Side-chain substitutions in a minibinder against a Xanthomonadaceae phage-related protein

The target was a phage-related protein from Xanthomonadaceae, possibly a single domain of it.

Target sequence: MKENAEKIEAQFVPLELVFVDSTLKDLKKLPKDKRTQIGNSLTAVQHGRAPFLQFAHLHLPKGMSAIELKINGSPGFRCVYTTKVAGKLHVVYVGKKTTDGTDRQLIELVIKRVRKLS

Starting binder sequence: NQLEYLEELMKDLWDEILDLYKKMEKIKNDPKNEEKYESYKEEYHSMREWFLNLYFIYMRLKKRQQ

Backbone model:
Amino acid sequence: MKENAEKIEAQFVPLELVFVDSTLKDLKKLPKDKRTQIGNSLTAVQHGRAPFLQFAHLHLPKGMSAIELKINGSPGFRCVYTTKVAGKLHVVYVGKKTTDGTDRQLIELVIKRVRKLS
Amino acid sequence: NQLEYLEELMKDLWDEILDLYKKMEKIKNDPKNEEKYESYKEEYHSMREWFLNLYFIYMRLKKRQQ
Repeated sequence: MKENAEKIEAQFVPLELVFVDSTLKDLKKLPKDKRTQIGNSLTAVQHGRAPFLQFAHLHLPKGMSAIELKINGSPGFRCVYTTKVAGKLHVVYVGKKTTDGTDRQLIELVIKRVRKLS
Repeated sequence: NQLEYLEELMKDLWDEILDLYKKMEKIKNDPKNEEKYESYKEEYHSMREWFLNLYFIYMRLKKRQQ
């Protein structure tokens, strides 16, 4: 029992959540219920679980990885995070999806922000 | 500034947590709503953890500005 409790505690060291650049300000601009949906998903990921929201791996240049959380609708919303840096969960994009097929601007910004993470 | 954004986010989130708590209390101990109650309870715990994350970020940034 004591050994199991110690093992369980060691397994639940959550990732440190870090908002890159303006992403915290961008999150504040979203409707309250959308902020909470994103926040609940980020919390799940911090503890090694899958996010609650729909998500996809972004296709990024070699050596880069990021996950895009999706809230669909009119308007839709997107949140991108990466675990590139050990022990951390970096939020690198938060925003409203305003047009179909405009993921280029999102991708370019994500690449820029991920590259500067040490 | 980021401290102000966090304060506003935490205030809004606390109101959402209280609203969810009220919903939970309305259906508490109702066998017809047992699954819904458990779903609300899971969401409630997740929202409180999210609030603590914002609070820890807030305290860290506040300490750095002193």

All structures and binding effects described here were computed, and none was measured.

The first step, Leu13Met + Ile57Tyr, was expected to give a much weaker binder than the starting design. Ile57, on the binder's second helix, had rested against the target's strand residues Leu17 and Phe19. Tyrosine kept these contacts, reached Val18 and hydrogen-bonded to the Phe19 backbone. On the first helix, Met13 lost leucine's faint contact with target Thr36, and elsewhere binder Glu49 left target Thr43. These changes did not readily explain so large a decline, and the starting sequence remained the working design.

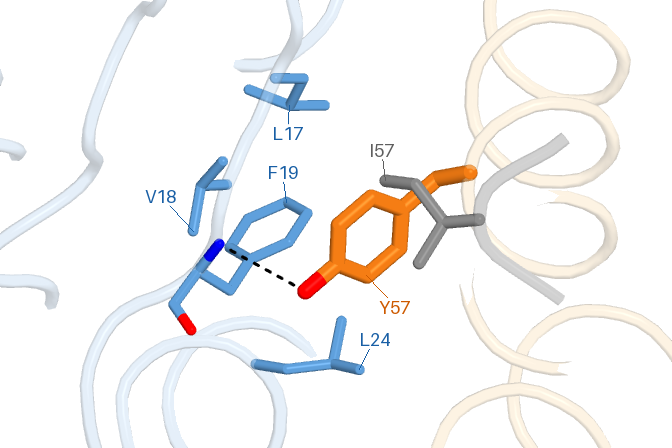
Ile57Tyr beside target Leu17, Val18 and Phe19, with the old side chain gray, the new one orange and target residues blue. Only one of the repeated predictions is pictured each time, with dashes for its possible hydrogen bonds; the text goes by what most predictions agree on, which may be fewer bonds.

With Glu16Asp, the modelled interface deteriorated. The binder's Glu16, on the first helix, had lain against target Lys32 and hydrogen-bonded to Thr36. Aspartate only grazed Lys32, and binder Asp12 also lost its salt bridge to that lysine. Aspartate has the same charge but is one carbon shorter, so reach probably mattered.

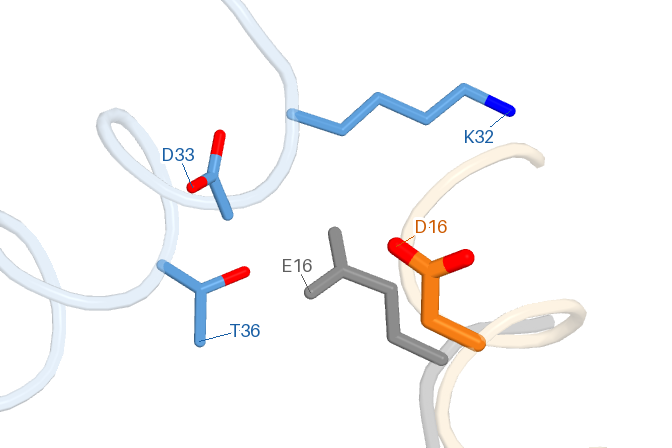
Glu16Asp with target Lys32, Asp33 and Thr36.

Trp50Phe + Arg60Thr came out behind in the prediction. Trp50, on the second helix, had spanned target Leu17, Phe19, Leu27 and Gly39, whereas the smaller ring reached only Leu17 and Gly39. Thr60 gave up arginine's salt bridge to the target's Glu16. Reduced hydrophobic coverage and the lost charge pair were both plausible causes.

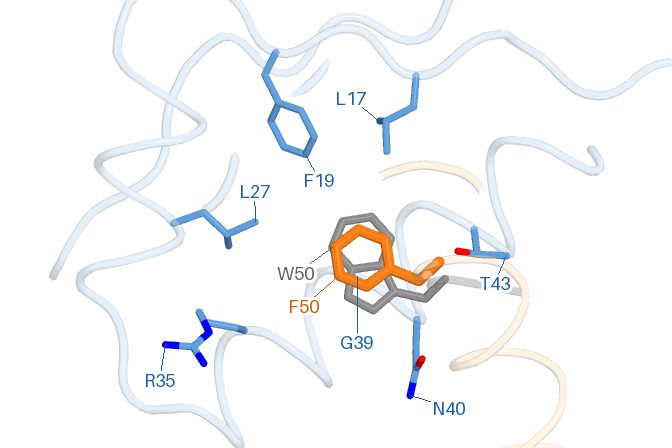
Trp50Phe with target residues including Leu17, Phe19, Leu27 and Gly39.

Glu43Asn outperformed the working design in silico and replaced it. Glutamate at this second-helix position had only brushed target Asn40. Asparagine hydrogen-bonded to it, while binder Ser46 lost its own bond to the same residue. A short, neutral amide that can both donate and accept hydrogen bonds apparently suited Asn40 better than a longer acid.

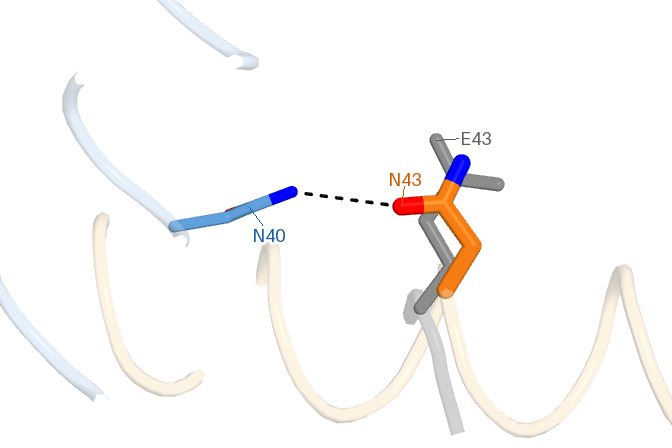
Glu43Asn with target Asn40.

Asp12Asn + Glu16Ile was level with the working design by the score and was not kept. On the first helix, Asp12's salt bridges to target Lys32 and Arg35 gave way to a hydrogen bond with Lys32, and Ile16 lost the bond to Thr36. The binder also adopted a different pose, so the tie did not show that these contacts were dispensable in the original arrangement.

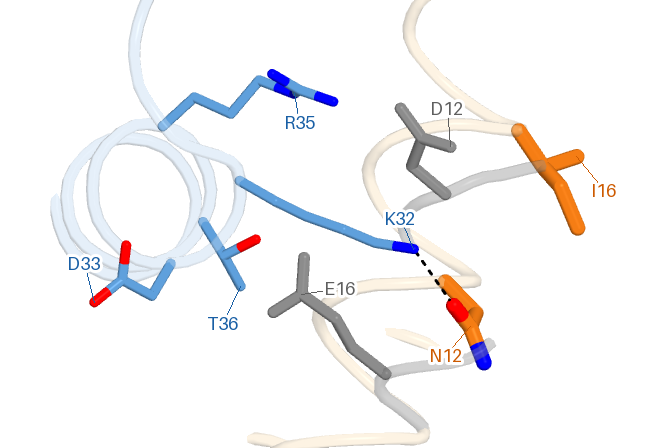
Asp12Asn + Glu16Ile with target Lys32, Arg35 and Thr36.

Asn43Leu was inferior by the score. Leucine, similar in size but nonpolar, could not hydrogen-bond to target Asn40 and made only marginal contact with it. Binder Ser46 lost its contact with Asn40 as well. In this setting, a polar partner for that residue seemed preferable.

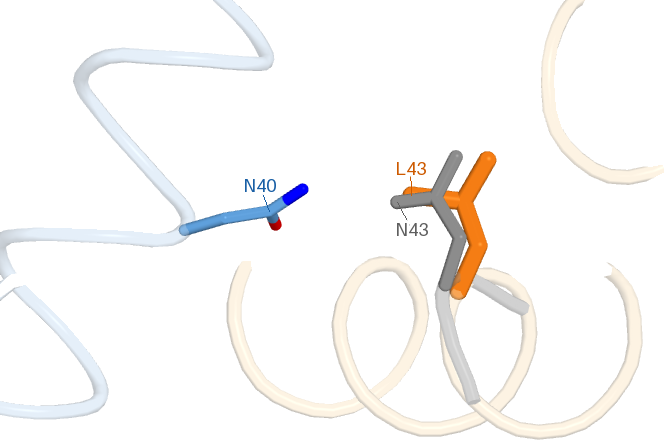
Asn43Leu with target Asn40.

Gln2Met + Ser46Gln fell far behind in the prediction. Binder Gln2 had touched target Leu24, and Ser46 had sat against Asn40. The variant could not be placed reliably on the target, so its contacts were unknown. A longer side chain at 46 might have crowded the interface, but neither substitution was tested alone.

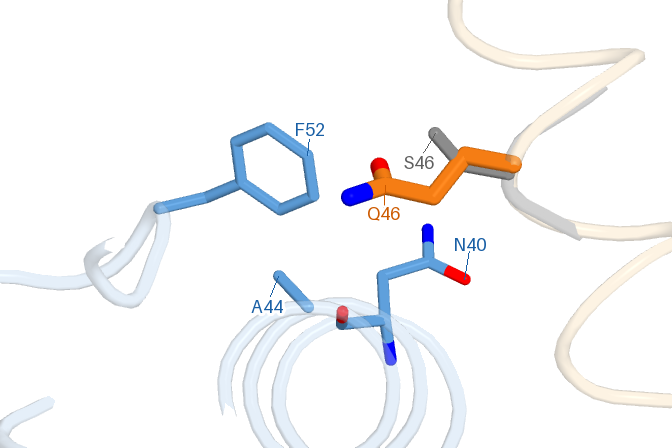
Ser46Gln, with the variant laid onto the earlier pose, near target Asn40, Ala44 and Phe52.

Glu16Gly was expected to be a weaker binder. Removing the side chain eliminated the hydrogen bond to target Thr36 and left no lasting contact. As with aspartate, insufficient reach was a likely cause, and glycine also tends to destabilize helices.

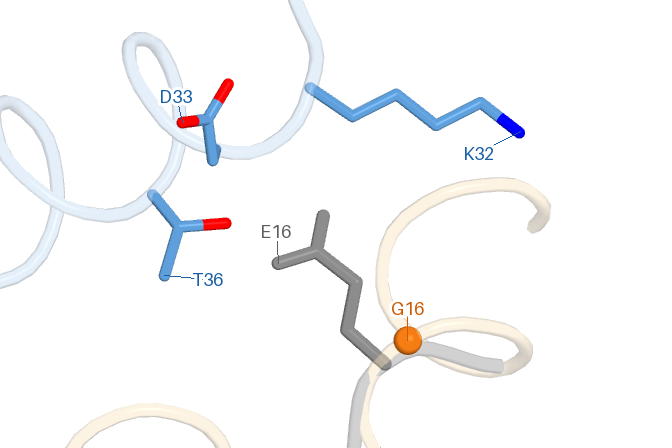
Glu16Gly with target Lys32, Asp33 and Thr36.

The modelled interface improved with Glu8Asp + Leu9Met, which became the working design. Both positions lay on the first helix. Asp8 preserved the salt bridge to target Lys28, while Met9 kept leucine's contacts with Leu24, Lys28 and Arg35 and added Leu27. The longer, flexible methionine may have filled this hydrophobic site more fully, although its contribution was not isolated.

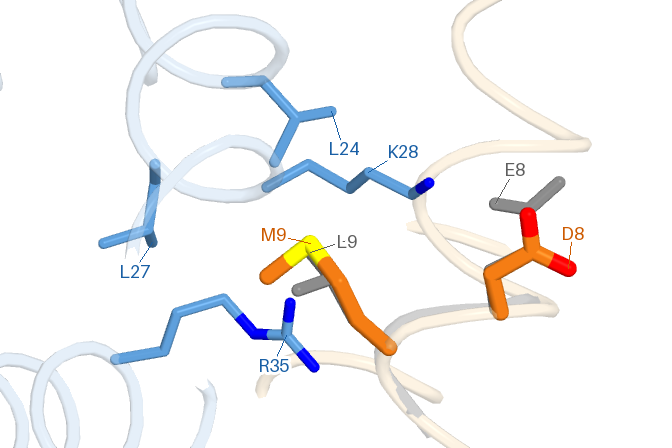
Glu8Asp + Leu9Met with target Leu24, Leu27, Lys28 and Arg35.

Glu49Leu left the prediction essentially unchanged and was set aside. The binder's Glu49 had made slight contact with target Thr43 and His47, and leucine merely skimmed Thr43. Binder Asn53 lost its hydrogen bond to Thr43 with no evident penalty, suggesting that neither that bond nor the charge at 49 contributed much.

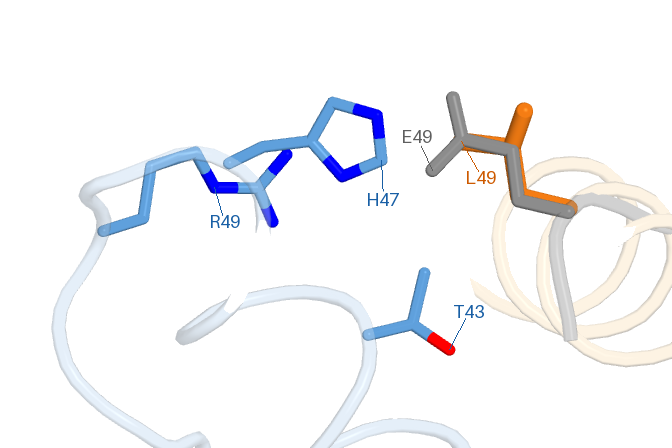
Glu49Leu with target Thr43, His47 and Arg49.

Gln2Tyr + Trp50Ile underperformed by a wide margin in silico. Gln2 had contacted target Leu24, and Trp50 had covered Leu17, Leu27 and Gly39. Neither replacement held on to the target, and the binder shifted to another pose. Together with the phenylalanine variant, this suggested that the broad indole ring anchored the interface, though both tests included a second substitution.

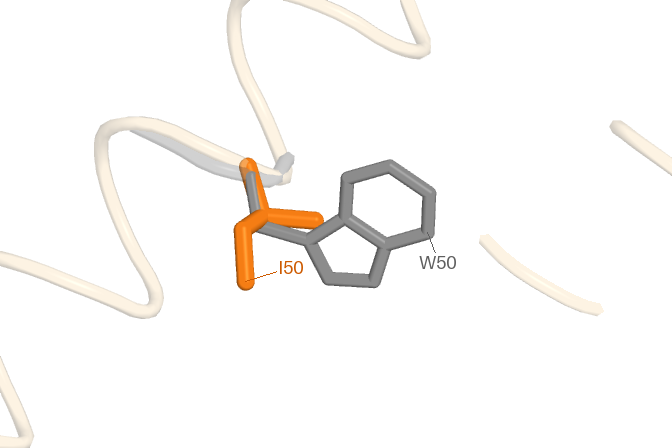
Trp50Ile, with the old binder laid onto the new pose and no target residue close enough to be drawn.

Tyr5Thr + Arg60Met came out about even in the prediction and was not adopted. On the first helix, Tyr5 had lain along target Lys25 and Lys28; threonine met Leu24 and Lys28 instead, and binder Gln2 left Leu24. Met60 lost the salt bridge to the target's Glu16. That this was tolerated pointed toward Trp50Phe as the more costly part of the earlier pair with Arg60Thr.

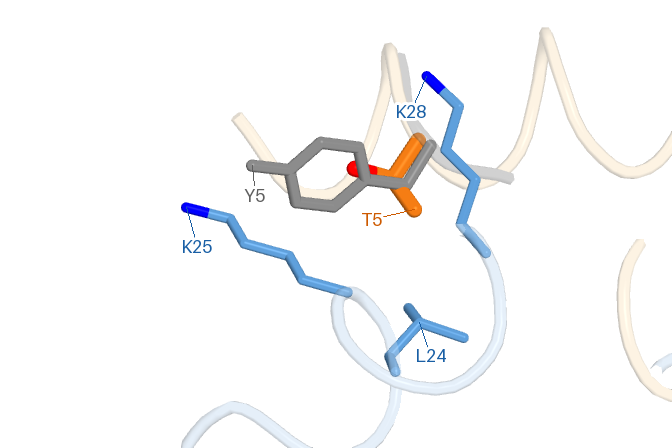
Tyr5Thr with target Leu24, Lys25 and Lys28.

Leu13Val + Glu16Gly was markedly inferior by the score. Leu13's light contact with target Thr36 and Glu16's hydrogen bond to it both disappeared, as did the salt bridge from binder Asp8 to target Lys28. The decline exceeded that seen earlier with glycine alone, perhaps because valine and glycine, both poor helix formers, now sat one turn apart.

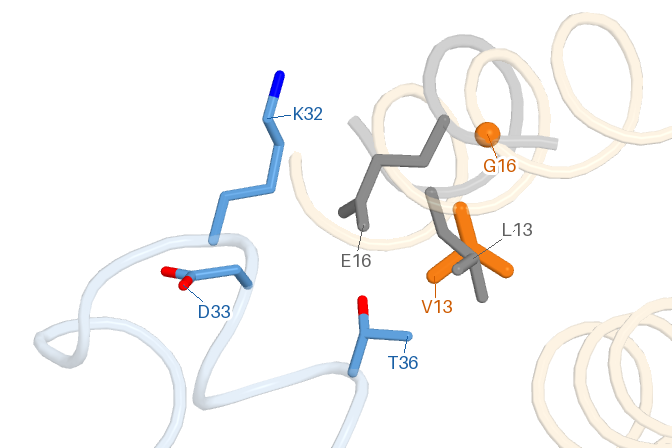
Leu13Val + Glu16Gly with target Lys32, Asp33 and Thr36.

Leu6Phe + Asn43Ile was expected to bind more weakly. Phe6 contacted target Leu24 just as leucine had, while Ile43 traded the hydrogen bond to Asn40 for a glancing contact. A new contact between binder Ser46 and target Phe52 did not compensate. The result resembled Asn43Leu, although a cost from the larger residue at 6 could not be excluded.

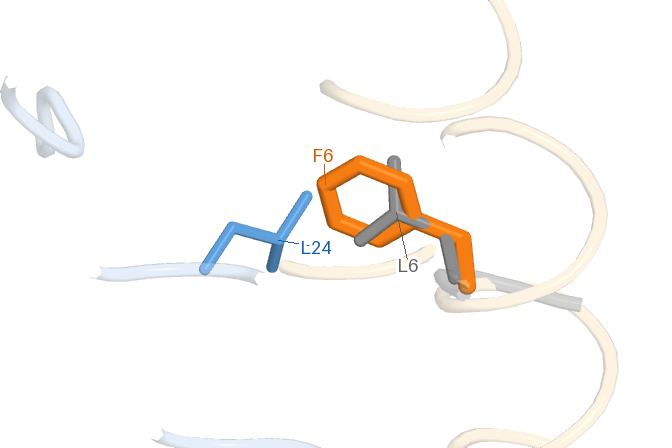
Leu6Phe with target Leu24.

The modelled interface deteriorated with Asp12Asn + Glu16Tyr. Asn12 again exchanged the salt bridges to target Lys32 and Arg35 for a hydrogen bond to Lys32, Tyr16 found no stable partner in place of Thr36, and the pose changed. The contacts did not explain why this pair fared worse than its isoleucine counterpart.

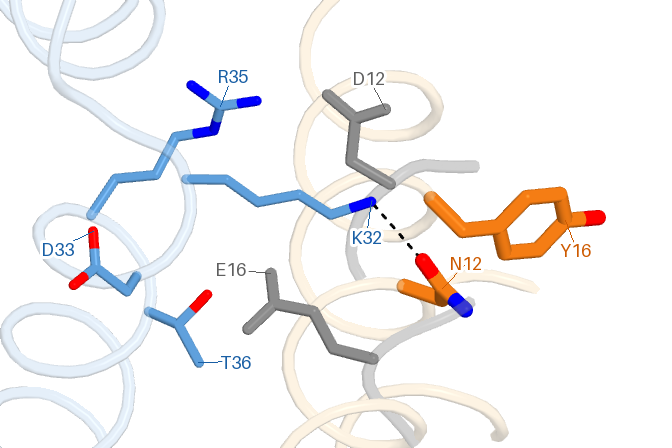
Asp12Asn + Glu16Tyr with target Lys32, Arg35 and Thr36.

Met9Phe + Glu49Leu came out far behind in the prediction. Phe9 reached the same target residues as methionine, and Leu49 settled against Thr43, but binder Gln2 lost target Leu24 and Trp50 lost Leu17. Because Glu49Leu alone had been neutral, phenylalanine was the likelier cause. Its rigid ring may have displaced neighbouring contacts where methionine could bend to fit.

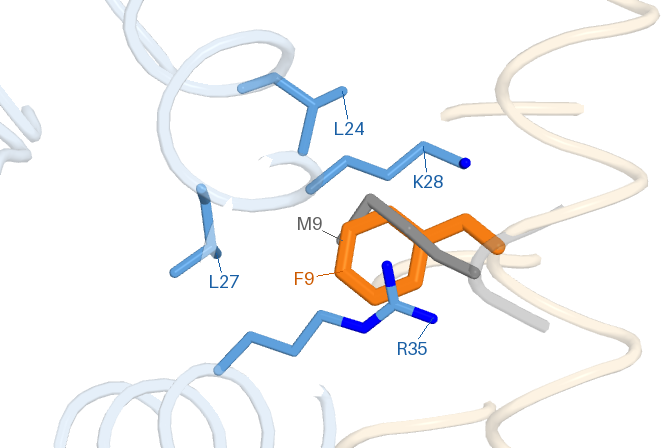
Met9Phe with target Leu24, Leu27, Lys28 and Arg35.

Asn53Ala + Ile57Val was superior by the score and became the working design. On the second helix, Ala53 gave up hydrogen bonds to target Thr43 and Gln46, touching them and Leu17 only lightly. Val57 retained the contacts with Leu17 and Phe19, and binder Arg60 gained a hydrogen bond to the Leu17 backbone. Smaller side chains may have let the helix sit closer to the target's strand, but their separate effects were unknown.

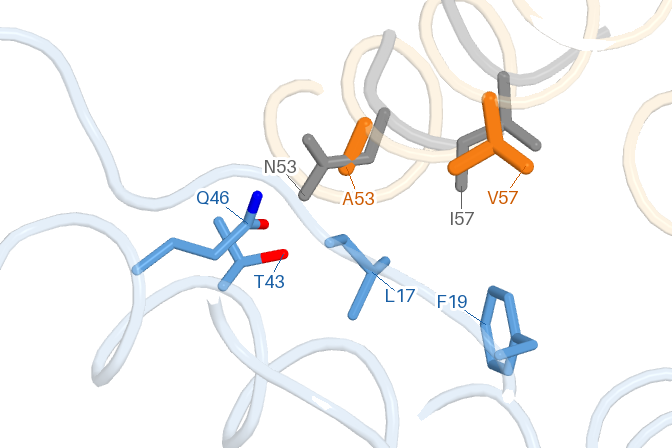
Asn53Ala + Ile57Val with target Leu17, Phe19, Thr43 and Gln46.

Gln2Glu + Asp8Glu performed comparably in silico and was not carried forward. Glu2 still touched target Leu24, and Glu8 still formed the salt bridge to Lys28. Either acid thus appeared to serve at 8, consistent with Met9 having supplied the earlier gain.

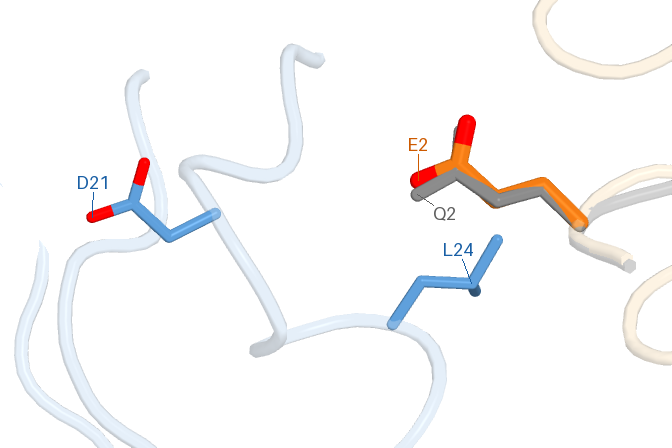
Gln2Glu with target Asp21 and Leu24.

Asn43Leu + Ser46Ala made no clear difference to the modelled interface, and the working design stood. Leu43 lost the hydrogen bond to target Asn40, as did the backbone of binder Met47, while Ala46 kept serine's contact with that residue. Since Asn43Leu alone had been unfavorable, either alanine or the intervening substitutions may have offset its cost.

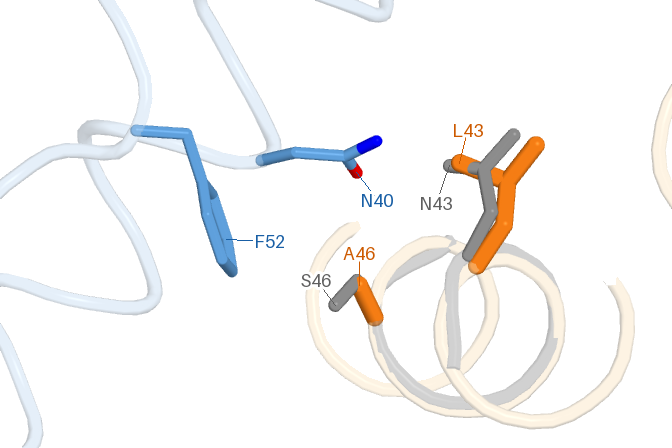
Asn43Leu + Ser46Ala with target Asn40 and Phe52.

The best design overall combined Glu8Asp + Leu9Met + Glu43Asn + Asn53Ala + Ile57Val. It was expected to be a much stronger binder than the starting design, and its interface was modelled with confidence.

Final binder sequence: NQLEYLEDMMKDLWDEILDLYKKMEKIKNDPKNEEKYESYKENYHSMREWFLALYFVYMRLKKRQQ

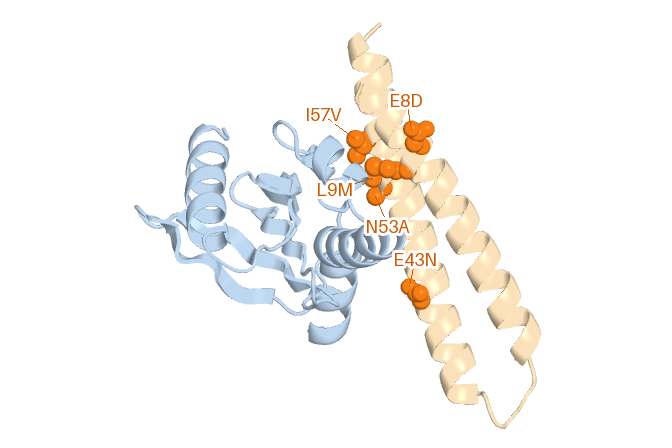
The final complex, with the target pale blue, the binder pale orange and side chains that differ from the start as orange spheres.

The predictions favored a binder that covered the target's Leu17, Phe19, Leu24 and Leu27 with well-fitted hydrophobic side chains: tryptophan at 50, flexible methionine at 9 and compact valine at 57, accompanied by alanine at 53. Around this core, they favored acids at 8 and 12 facing target Lys28, Lys32 and Arg35, a glutamate at 16 long enough to reach Thr36, and asparagine at 43 to pair with Asn40, although that last preference depended on context. Binder positions 5, 49 and 60 appeared more tolerant. The predictions argued against shortening residue 16 and, on the less direct evidence of paired substitutions, against shrinking Trp50, placing aromatic rings at 9 or 57, or lengthening residue 46.